How does a binder grip a surface made mostly of charged side chains? This site on a bacterial ferredoxin is largely helical, with acids and arginines side by side, so a charge that suits one neighbor may repel the next. The binder is a nanobody, and each chain is numbered sequentially as shown, without an antibody numbering scheme. All structures and binding effects here are computed, and it would take experiments to confirm them.

The target sequence is: MVSSSMTSQEIEACIKACLDCHQVCTEMVMHCLKQGGEHVEPSHIQAMLDCAEICQTSAHFMLRRSPLHGRTCEVCAEACERCASECGRFDDERMKACADACRTCARACRDAAPIALAA

The starting nanobody, which begins as the running best, is: QVQLVESGGGLVQVGGSLRLSCVVSGSISSTYVAGWYRQAPGKRREMVADILASGYTAYAGSVKGRFTISRDNAKKTSYLQMNNVKPEDTGVYYCRLEEDEDYWGQGTQVTVSS

Modelled complex:
Amino acid sequence: MVSSSMTSQEIEACIKACLDCHQVCTEMVMHCLKQGGEHVEPSHIQAMLDCAEICQTSAHFMLRRSPLHGRTCEVCAEACERCASECGRFDDERMKACADACRTCARACRDAAPIALAA
Amino acid sequence: QVQLVESGGGLVQVGGSLRLSCVVSGSISSTYVAGWYRQAPGKRREMVADILASGYTAYAGSVKGRFTISRDNAKKTSYLQMNNVKPEDTGVYYCRLEEDEDYWGQGTQVTVSS
């Protein structure tokens, strides 16, 4: 049985990871557009945009304690994993930092997804 | 205990093909990310390819179109099919499994000769 304080800590960590990942992925789209070449491949840009969008949505669902947050966290975890793998294709430090942020968020979302929330 | 064992490395001629395998032993969740990395002498270890449990794949630009990553979840095995190999592909290839923790294999040498 998950207590309120344990649930709050795990959910709070996931909210923070999602908001951080949202910011990083949004900024990285602009970085990639400036780089050109392989950085602007549709699958690469799509992965970052998807990750940024679902991370913001997941954070909002958790903040209002929506009982649907588990589903959005599951989608968020997949999107973050895809984004991390796409960022990992590149060797520069900004892309590596983005990949790390996405991996952290994916793990947090998988931990948070099974936790029941009520308003 | 989770352990990763690579196999399939060796000598291959330029333009040839080689298939690497990574067998996972131990208890793992079904949601892990399987990957292949490589390291040439004097260089950093670099990502070659990832495959997610969902089947999503991502490749380094230098190997895209020539290498294919796949996985067999029932056998707890990932594969890297290396086609049309180039001298630049020479290095030690490591399998990686990302779950709650990162797991790495011991590495298998691939040498591309002309």

What does T57Y do in the binder's CDR2 loop? It is predicted to be very harmful. T57 only grazes the target's E86, and with tyrosine the model cannot place the binder reliably. So faint a contact does not explain the loss.

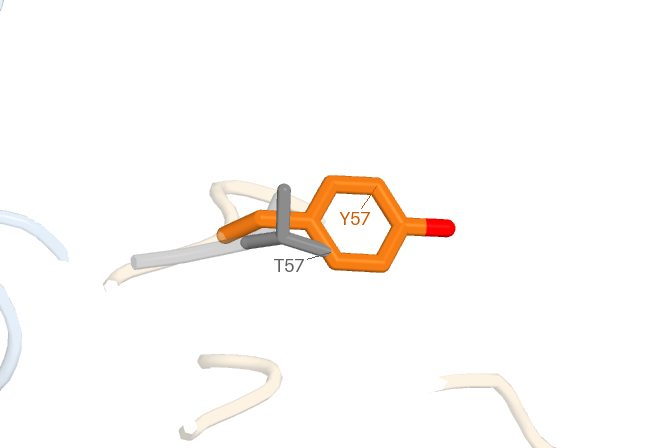
T57Y is overlaid on the earlier pose, with the old side chain gray and the new one orange; target residues are blue in these close-ups, but none is near enough to appear here. Here and below, any dashes link polar atoms that lie close in one sampled model; some don't hold up in repeat predictions, and the text doesn't count them.

How does the binder fare with R96Q in CDR3? It is far less likely to bind, by the model. R96 sits near the target's R103, another positive charge, yet replacing it with neutral glutamine leaves no dependable pose. The arginine may have a structural role that outweighs the repulsion.

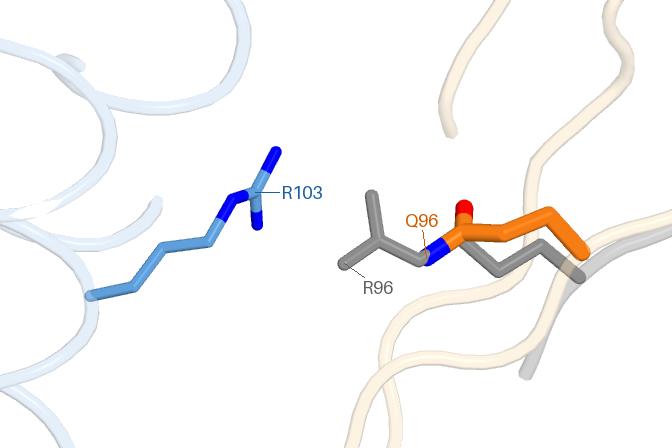
R96Q is shown with target R103.

What happens with L52Y in CDR2? A large drop in affinity is expected. L52 rests against the target's E81 and R82, whose carbon stems can offer a nonpolar surface. The tyrosine variant has no convincing placement, perhaps because its ring fits that space poorly.

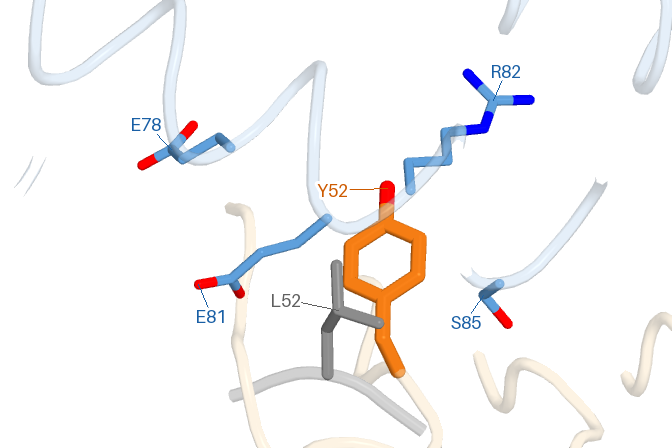
L52Y is shown with target E78, E81, R82 and S85.

And L52A, at the same position? This too is predicted to be very harmful. Alanine offers little to lay against target E81 and R82, and the pose is again uncertain. Together, these rounds suggest that leucine's size and shape matter.

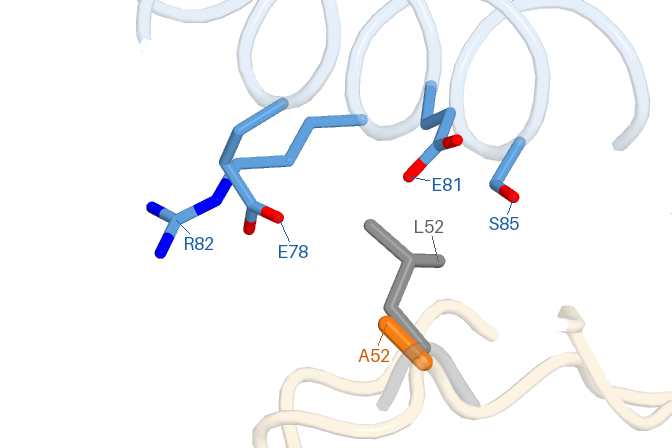
L52A is overlaid on the earlier pose beside target E78, E81, R82 and S85.

What comes of E98D in CDR3? It is expected to enhance affinity greatly, and becomes the running best. E98 lies against the target's R103 and forms salt bridges with R103 and R107. Aspartate, one carbon shorter, gives up the packing but keeps both bridges, while the binder's V33 in CDR1 gains contact with target E81. The shorter acid may let the binder seat itself better.

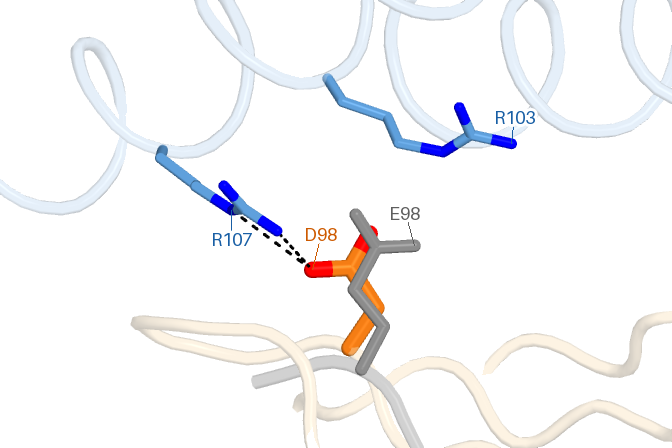
E98D is shown with target R103 and R107.

With D98 carried forward, what does Y56L do in CDR2? The variant is much less likely to bind, by the model. Y56 lies along the target's R82 and E86 and hydrogen-bonds to E86. Leucine instead meets target V24 and A97 in a different pose, suggesting that the tyrosine helps fix the binder's position.

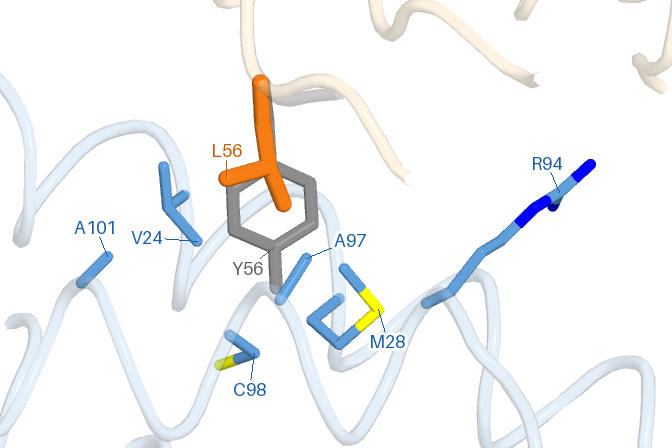
Y56L is shown with the old binder laid onto the new pose, near target V24, M28, A97 and C98.

How does A58D play out in CDR2? It is predicted to do serious harm. In the running best, A58 nestles against target S85 and R89. Aspartate might in principle pair with that arginine, but no reliable pose emerges. The space may be too tight for a larger, polar group.

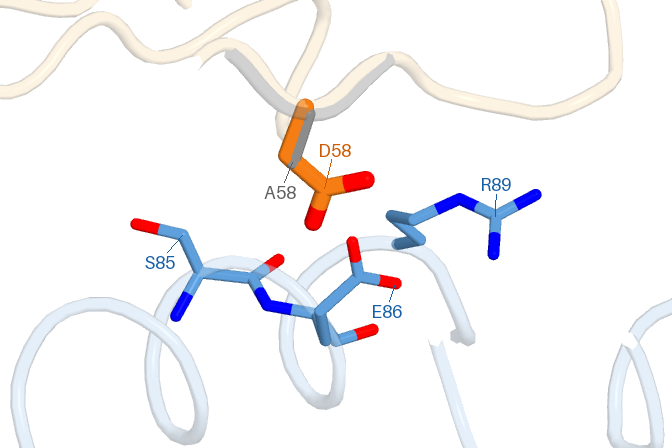
A58D is overlaid on the earlier pose beside target S85, E86 and R89.

What about Y56W and A58Q together? The pair is expected to reduce affinity sharply. Both enlarge CDR2 side chains, one facing target R82 and E86, the other S85 and R89, and the model finds no settled complex. Crowding is plausible, but neither mutation can be blamed individually.

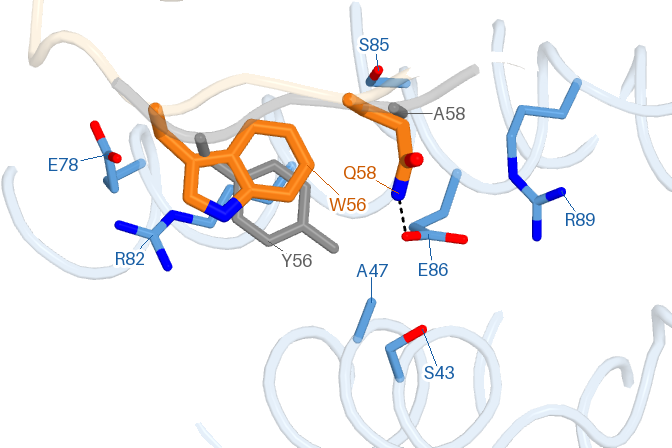
Y56W and A58Q are shown with target residues including R82, S85, E86 and R89.

Where does Y56M lead? Binding is far less likely, by the model, which cannot position this variant with confidence. Methionine is flexible and lacks both the flat ring that covers target R82 and the hydroxyl that can bond to E86.

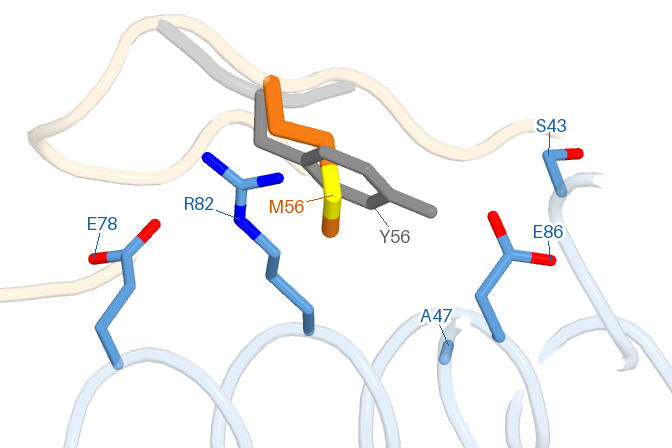
Y56M is overlaid on the earlier pose near target E78, R82 and E86.

What is the effect of D50Y in CDR2? The prediction is that it is very harmful. D50 sits against the target's S85 and hydrogen-bonds to it. Tyrosine yields no trustworthy pose, possibly because this close polar contact calls for a short side chain.

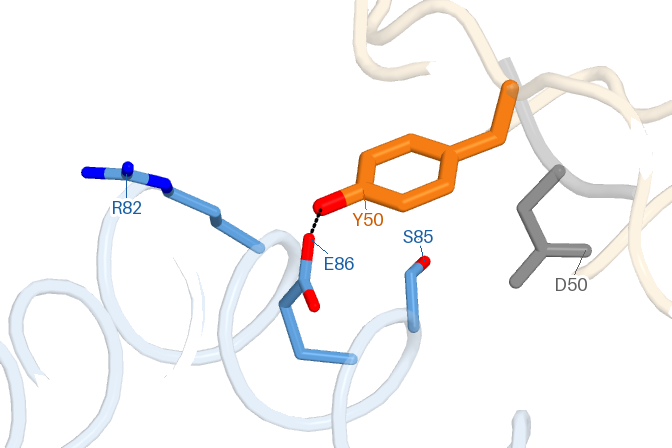
D50Y is shown with target R82, S85 and E86.

How do E99Y and D100Q act together in CDR3? They are predicted to be helpful, and both join the running best. E99 has a backbone hydrogen bond to target R107, whereas Y99 makes no lasting contact. D100 lies near the like-charged target D111, while neutral Q100 just brushes R107 and D111. The binder's T31 also loses contact with target R110. Relief of acid-to-acid repulsion could explain the gain, though neither mutation is tested alone.

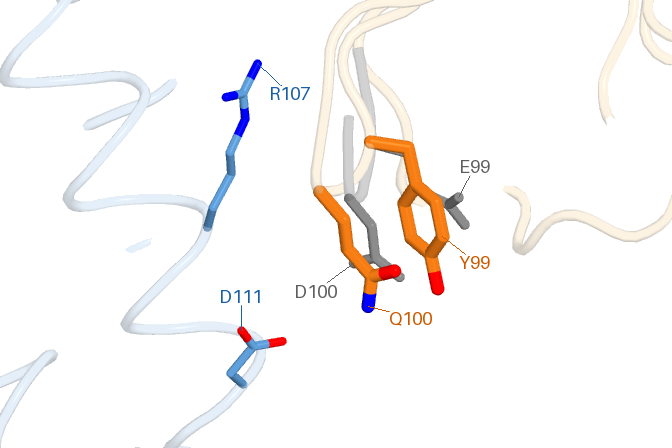
E99Y and D100Q are shown with target R107 and D111.

What does D50E do to this updated design? It is expected to reduce affinity substantially. Glutamate keeps both the hydrogen bond and the packing with target S85, so the contacts do not account for the result. As with tyrosine, extra length may be hard to accommodate.

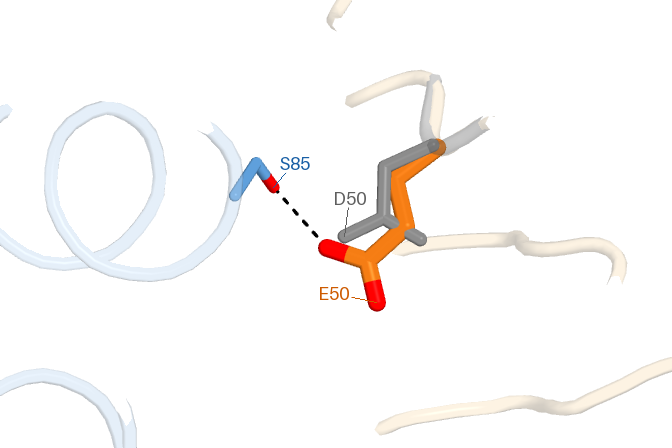
D50E is shown with target S85.

What follows from Y59Q in CDR2? The model makes binding much less likely. Both residues hydrogen-bond to target R89 through the backbone, leaving the loss unexplained by contacts. The ring may support the binder's own structure.

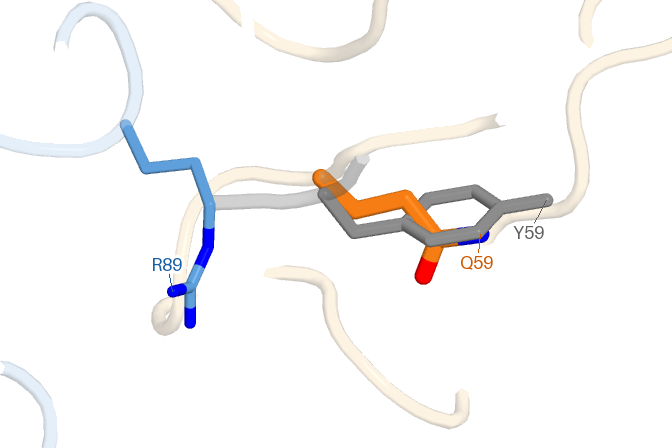
Y59Q is shown with target R89.

How do S54M and A58E fare as a pair in CDR2? They are predicted to be highly harmful, and the pose becomes unreliable. Methionine cannot reproduce the hydrogen bond from S54's hydroxyl to target E78, and glutamate adds bulk and charge beside target S85 and R89. Either or both could be responsible.

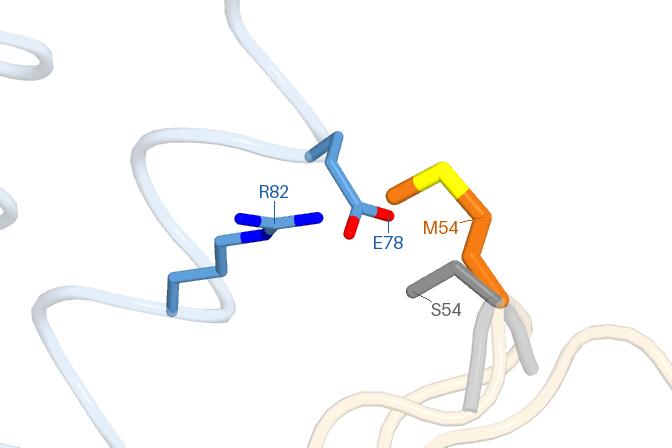
S54M is overlaid on the earlier pose beside target E78 and R82.

What does the charge reversal E101K do in CDR3? It is expected to enhance affinity, and enters the running best. Glutamate and lysine alike only skim the target's R107, so direct contacts do not explain the gain. Lysine may improve the charge balance of the loop or its wider surroundings.

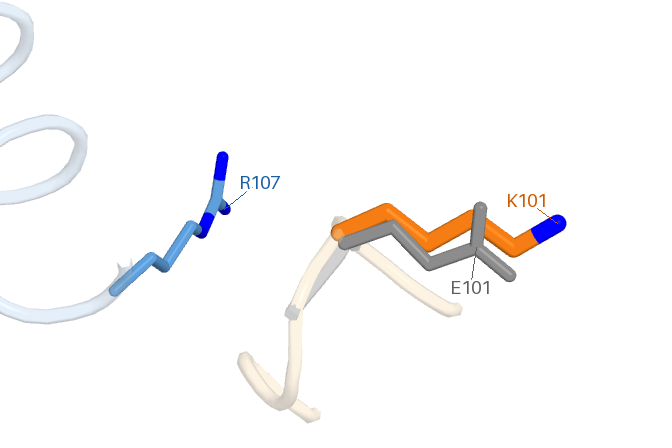
E101K is shown with target R107.

How does Y56L behave alongside these CDR3 mutations? Once more it is predicted to be very harmful. The tyrosine's contacts with target R82 and E86 give way this time to no credible pose at all, so the altered CDR3 does not appear to compensate.

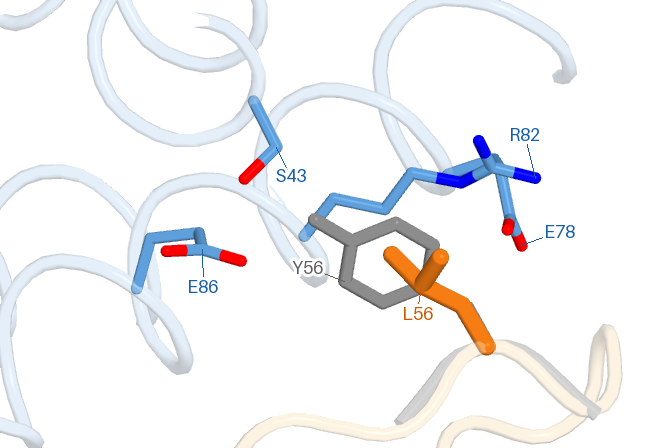
Y56L is overlaid on the earlier pose near target E78, R82 and E86.

And Y56F, which removes only the hydroxyl? A steep reduction in affinity is expected. The ring still lies against target R82 and E86, but the hydrogen bond to E86 is gone. This points to the hydroxyl as an important part of tyrosine's contribution.

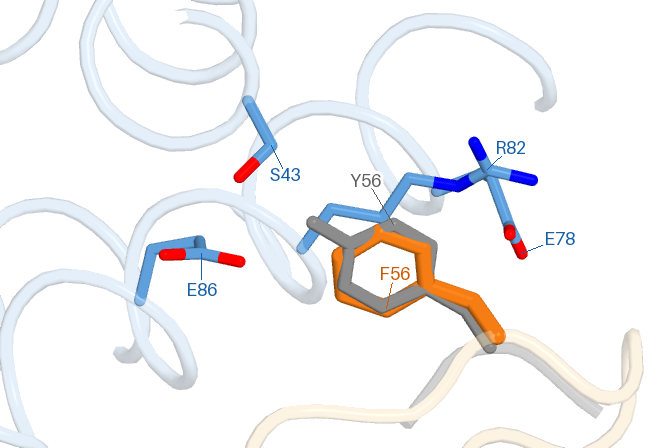
Y56F is shown with target residues including E78, R82 and E86.

The best design overall carries E98D, E99Y, D100Q and E101K, all in CDR3. By the model it is far more likely to bind than the starting nanobody, and its interface is predicted with confidence.

Its sequence is: QVQLVESGGGLVQVGGSLRLSCVVSGSISSTYVAGWYRQAPGKRREMVADILASGYTAYAGSVKGRFTISRDNAKKTSYLQMNNVKPEDTGVYYCRLDYQKDYWGQGTQVTVSS

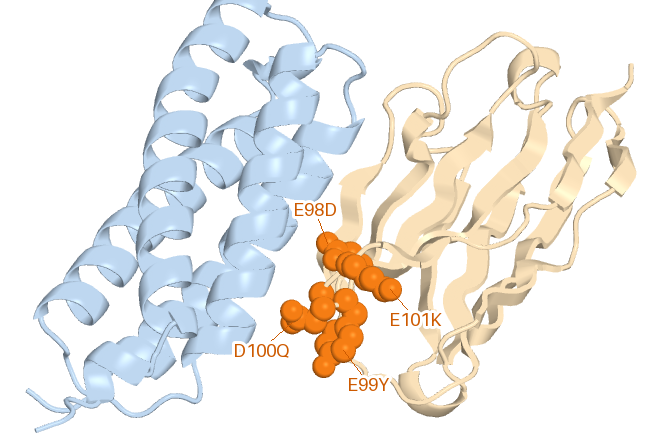
The final complex is shown with the target pale blue, the binder pale orange and the mutated side chains as orange spheres.

So what does this target want from a binder? Along the target's E78 to R89 stretch, the predictions favor a closely fitted CDR2: a short acid at 50 for S85, leucine at 52 against E81 and R82, tyrosine at 56 with its hydroxyl for E86, and a small alanine at 58. They also favor keeping T57 and Y59, and S54 supplies a hydrogen bond to target E78. From the framework, binder M47 covers target G88 and R89, Y37 hydrogen-bonds to R103, R44 pairs with D91 and E93, and K64 with E41, though no round tests these.

In CDR3, the predictions favor keeping R96 and placing acids selectively. In the final model, binder D98 and D102 form salt bridges with target R107, neutral Q100 hydrogen-bonds to target D111, and Y99 and K101 replace two other acids. The predictions argue against enlarging the snug CDR2 side chains, shrinking L52, removing Y56's hydroxyl, or assuming that every like-charge neighbor needs to go.